Q: The target is UPF0179 protein Q4P10_01770, from Methanomassiliicoccales.

Target sequence: MVLITLVGKEQAQIGNRFYYIGPLTECRDCRLKGVCFNLEPGHKYEIVKLRDTEHDCELISEKVRVVEVAKVPTKALIPKKYAIEGSVITYDDIDCGRLGCKNYEYCHPIGLKKGAKKTVVNNIGKIDCPEFDNLVLVELD

Starting minibinder: QYHLLQHLGGNPRYVFIIFFNMVENGYSSKRLRLVLKYFRERFYYKSKLGREIYDEMVKLFEEAQ

A: All structures and binding effects discussed here are computed predictions, not experimental measurements.

Q: With the starting binder as our reference, does the design carrying I17N and E52Q show enhanced affinity?

A: No, predicted affinity is greatly diminished. Binder I17, on helix 2, nestles among target Y19, Y104, E105, H108 and I110, while E52 on helix 4 only grazes target L99. The mutant cannot be placed reliably. Putting a polar amide in a largely hydrophobic pocket is the likelier cause, though the mutations are not separated.

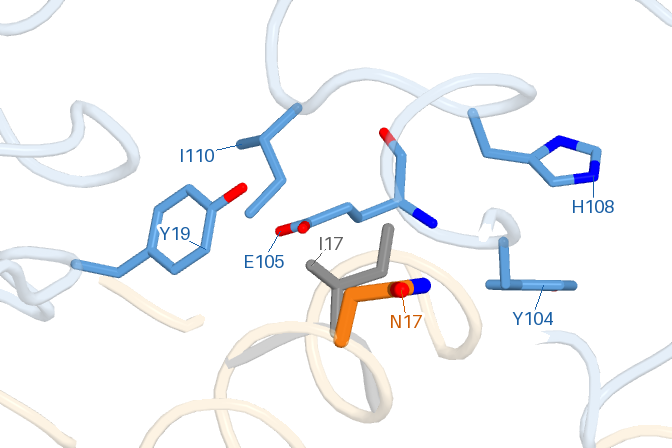
I17N overlaid on the reference pose, with the old side chain gray, the new one orange, and target Y19, Y104, H108 and I110 blue. Here and below, any dashes link polar atoms that lie close in one sampled model; the text counts only contacts that most of the models share.

Q: Is the design with H7R and L34N a stronger or weaker binder than the reference?

A: Weaker, by prediction. Binder H7 on helix 1 has no steady contact, whereas L34 on helix 3 rests against target L59. No dependable binding pose emerges. Losing the leucine pairing may be the cost, but the arginine could contribute.

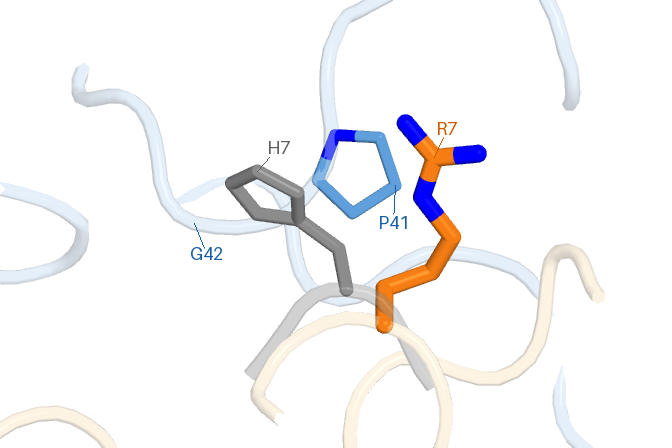
H7R beside target P41 and G42.

Q: Would you expect H7N with I17E to help the binder engage the target?

A: No, it should severely hinder engagement. Binder H7 has no regular partner to lose, but I17 again gives up its pocket around target Y19 and I110, and the pose becomes uncertain. Burying a carboxylate there, near target E105, is probably costly.

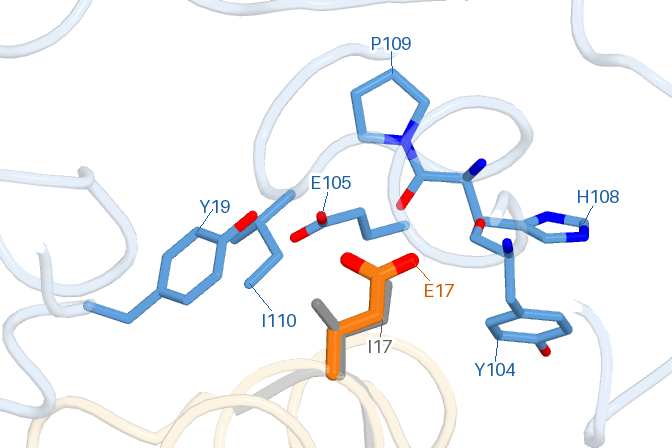
I17E overlaid on the reference pose, among target Y19, Y104, E105 and I110.

Q: Do N21Q and I53M enhance affinity?

A: No, computed affinity falls sharply. In the reference, binder N21 on helix 2 lies against target Y19, and I53 on helix 4 meets target L99. Both replacements are longer and more flexible, so either might fit poorly, but there is no trustworthy pose to show which.

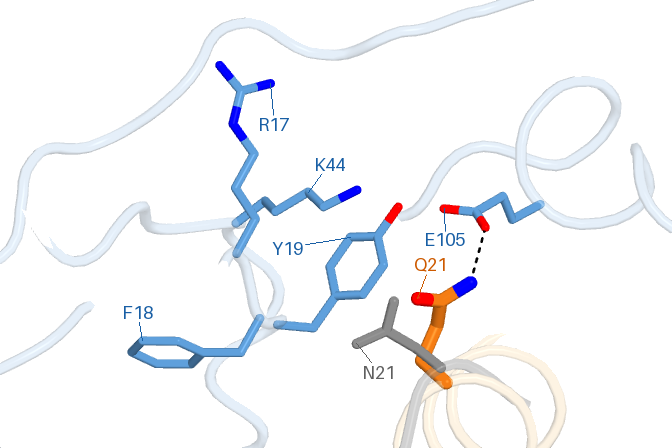
N21Q near target R17, F18 and Y19.

Q: Is binding stronger or weaker with L5I and N21L?

A: Much weaker in the model, with no settled pose. Binder L5 on helix 1 makes no lasting contact, so suspicion falls on N21. Leucine is similar in size but cannot hydrogen-bond through its side chain, which may matter beside target Y19. An effect of L5I remains possible.

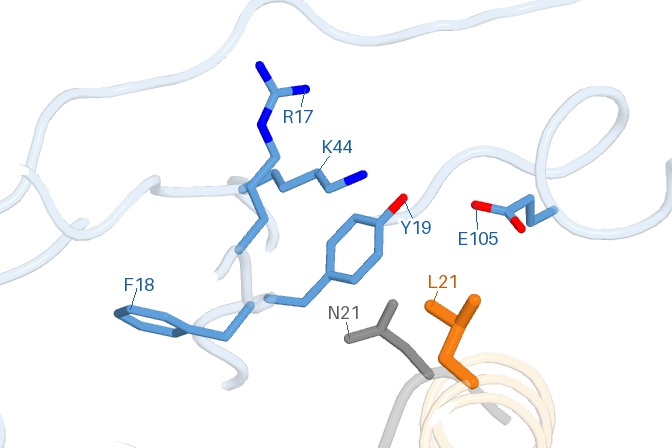
N21L near target R17, F18 and Y19.

Q: Should I17V with I18M help engagement?

A: No, it should hinder it greatly. Binder I18 adjoins I17 on helix 2 and touches target Y19, I21 and I110. Both replacements remain hydrophobic, yet the binder's placement is unresolved. Shape seems to matter too: valine may leave a gap, and methionine lacks isoleucine's branching.

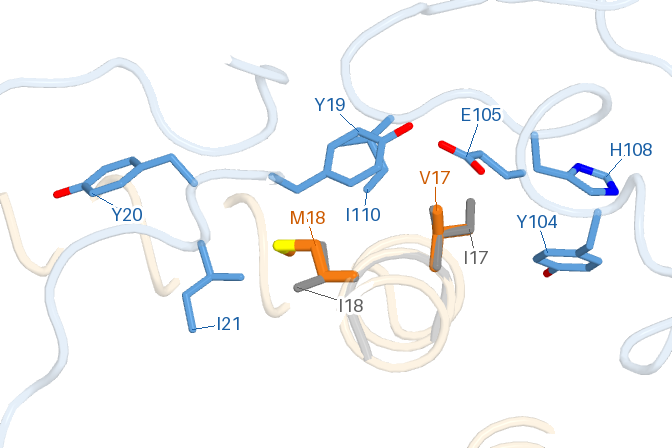
I17V and I18M among target Y19, I21, Y104 and I110.

Q: Does the design with L4F and E56Y show enhanced affinity?

A: Yes, predicted affinity is greatly enhanced, and this becomes the reference. On helix 1, F4 keeps leucine's contact with target I21 and adds P41. On helix 4, Y56 keeps target L99 and adds G100. Binder Q1 also gains backbone hydrogen bonds to target T25 and E26, and binder Y2 meets target L24. The rings plausibly cover more surface, though neither can take sole credit.

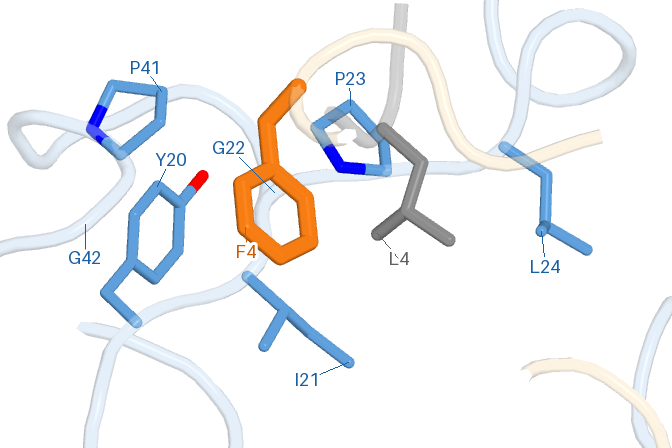
L4F with target I21, P23, L24 and P41.

Q: Does Q1H make a stronger or weaker binder?

A: A weaker one, the model suggests. At the binder's tip, H1 retains backbone bonds to target T25 and E26 but loses a further bond to T25. Binder R31 also parts from target E62. Flexible glutamine may suit this edge better than a ring.

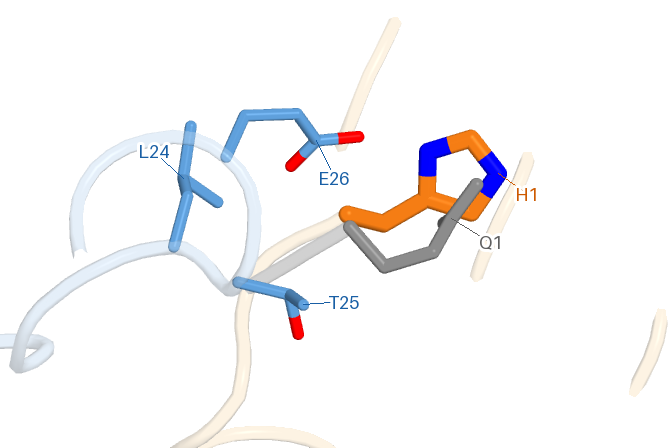
Q1H beside target L24, T25 and E26.

Q: Would you expect N21E to help?

A: No, it should hinder binding. In this reference, binder N21 hydrogen-bonds to the backbone of target Y19. Glutamate touches target F18 and Y19 but loses that bond, and binder R31 again leaves target E62. Alongside the glutamine and leucine designs, this suggests a need for both asparagine's short reach and its amide.

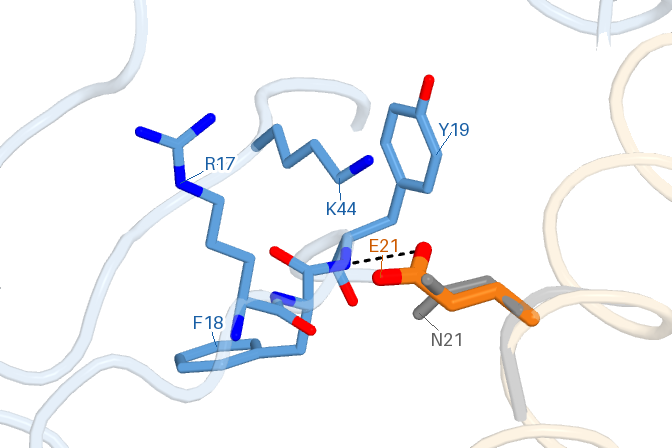
N21E beside target R17, F18, Y19 and K44.

Q: Does F20R enhance affinity over the reference?

A: Yes, modelled affinity is enhanced, and R20 joins the reference. Binder F20 on helix 2 has no consistent partner, while arginine hydrogen-bonds to the backbone of target L99 and C101. Its long side chain, tipped with donors, likely suits the carbonyls of this loop. Binder N21 also gains a bond to the backbone of target R17.

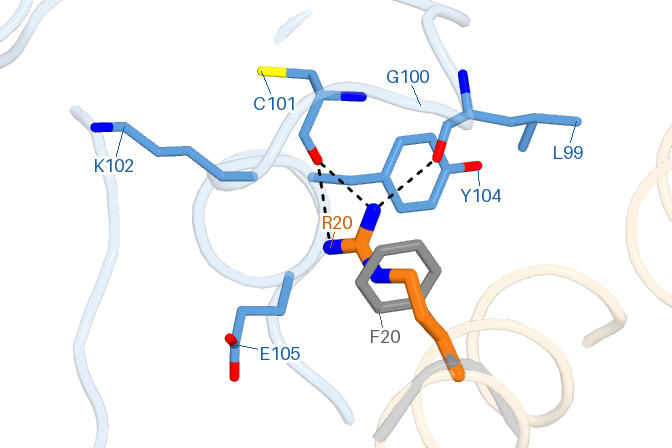
F20R with target L99, G100, C101 and Y104.

Q: Is the F16H design stronger or weaker?

A: Far weaker, by prediction. Binder F16 on helix 2 presses against target L99 and Y104, and with histidine no convincing pose remains. The smaller, more polar ring probably cannot replace that hydrophobic packing.

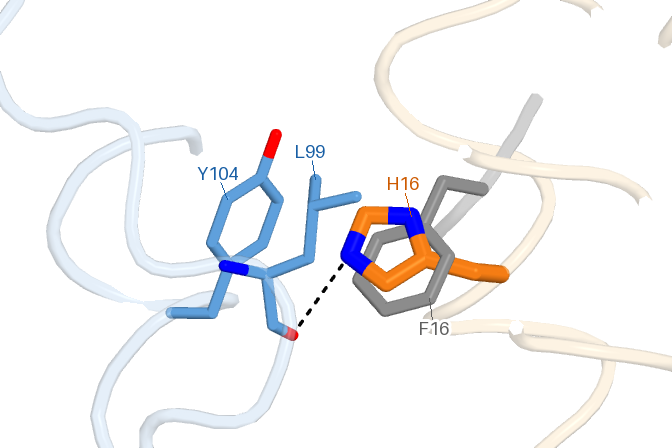
F16H beside target L99 and Y104.

Q: Would Q1Y with F4W help the binder engage?

A: No, it should hinder engagement. Binder Y1 only brushes target L24, T25 and E26, losing glutamine's backbone bond to T25. Binder W4 keeps target I21 and adds a backbone bond there, but loses P41, while binder L34 leaves target L24. The bulkier residues may shift this end of the binder.

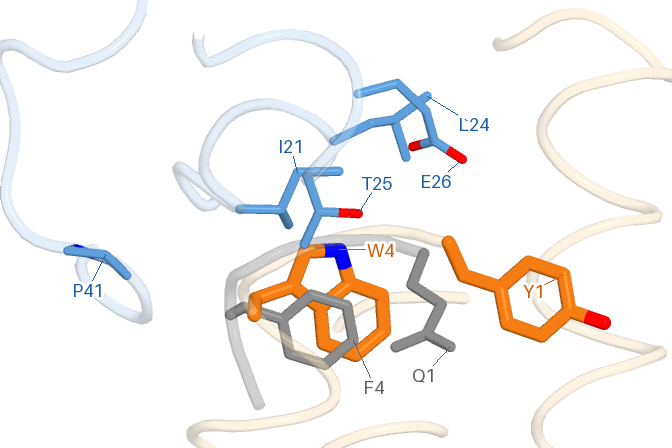
F4W and Q1Y with target I21, L24, T25, E26 and P41.

Q: Do F4L and R20Y together enhance affinity?

A: No, predicted affinity is greatly diminished. Binder L4 holds target I21 but not P41, and binder Y20 merely skims target G100 in place of arginine's hydrogen bonds. Binder H3 and M22 lose target P23 and I21 respectively, and binder K30 moves its bond from the backbone of target L59 to I60. Both mutations remove contacts, so both may contribute.

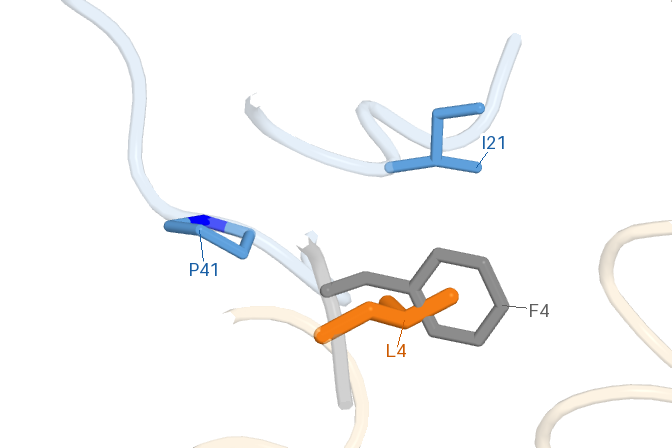
F4L beside target I21 and P41.

Q: Is binding stronger or weaker with Y2H and I17K?

A: Much weaker, as computed. Binder Y2, in the opening loop, lies against target I21 and L24 in the reference, and the mutant has no reliable placement. Lysine brings charge into the pocket around target Y19 and I110. Every design replacing I17 fares badly, although each carries a second mutation.

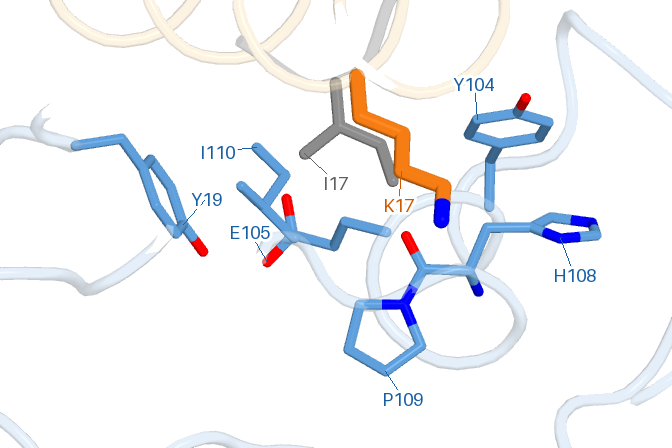
I17K among target Y19, Y104, E105, H108 and I110.

Q: Would you expect K30V to help?

A: No, predicted engagement seems unaffected, so the reference keeps K30. On helix 3, that lysine bonds to the backbone of target L59 and touches I60. Valine does neither, but binder L8 gains contact with target I110, and binder N25 bonds to target N16. These gains may offset the loss.

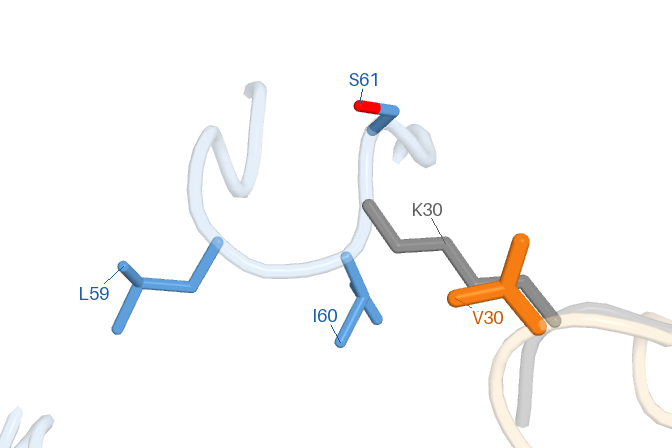
K30V near target L59, I60 and S61.

Q: Does the design with R13K and Y27E show enhanced affinity?

A: Yes, predicted affinity is enhanced, and both mutations are kept. On helix 2, K13 contacts target Y104 and H108, as arginine does. In the loop after it, E27 replaces tyrosine's packing against target Q11 with a hydrogen bond. Binder Y2 also trades target I21 and L24 for P23 and R28, and takes over binder Q1's backbone bond to target T25. Pairing a carboxylate with an amide may explain the gain, but neither mutation is isolated.

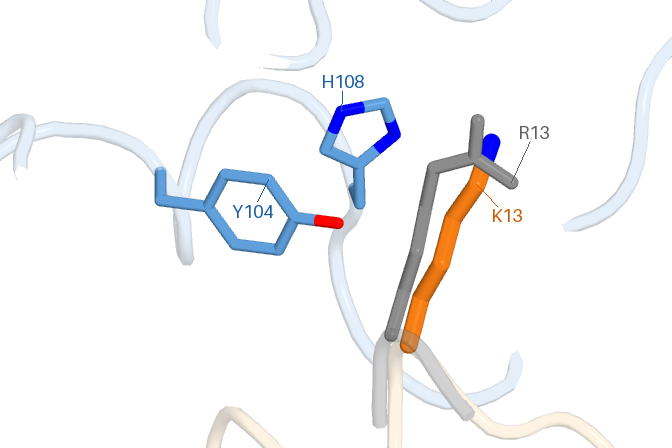
R13K beside target Y104 and H108.

Q: Which design is best overall?

A: That last one, which carries L4F, R13K, F20R, Y27E and E56Y and is predicted to bind far better than the start.

Its sequence: QYHFLQHLGGNPKYVFIIFRNMVENGESSKRLRLVLKYFRERFYYKSKLGREIYDYMVKLFEEAQ

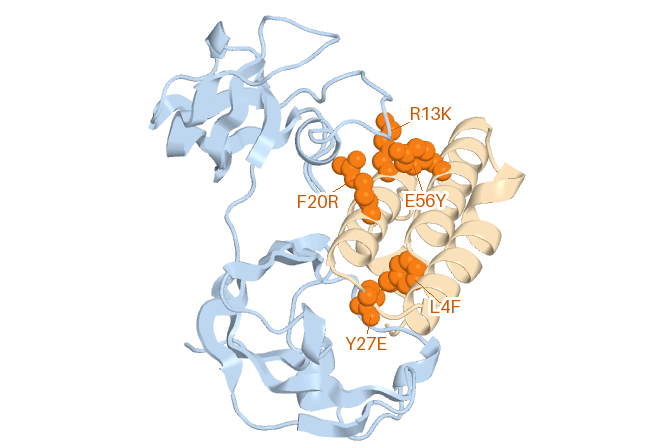
The final complex, with the target pale blue, the binder pale orange and the mutated side chains as orange spheres.

Q: What does this target want from a binder?

A: The predictions favor a closely fitted hydrophobic face on binder helix 2: F16 against target L99 and Y104, and isoleucines at 17 and 18 against target Y19 and I110. Beside it, they favor side chains that hydrogen-bond to the target's backbone, namely a long arginine at 20 and a short asparagine at 21.

Around that core, the evidence comes mostly from paired mutations. It favors binder F4 near target I21, binder Y56 over target L99 and G100, binder L34 against target L59, and binder E27 facing target Q11, together with K13. Binder position 30 tolerates valine.

The predictions argue against polar or charged residues at binder position 17, histidine at 1 or 16, and replacing N21. Even similar side chains deserve caution, since the designs containing F4W or I17V with I18M both lose predicted affinity.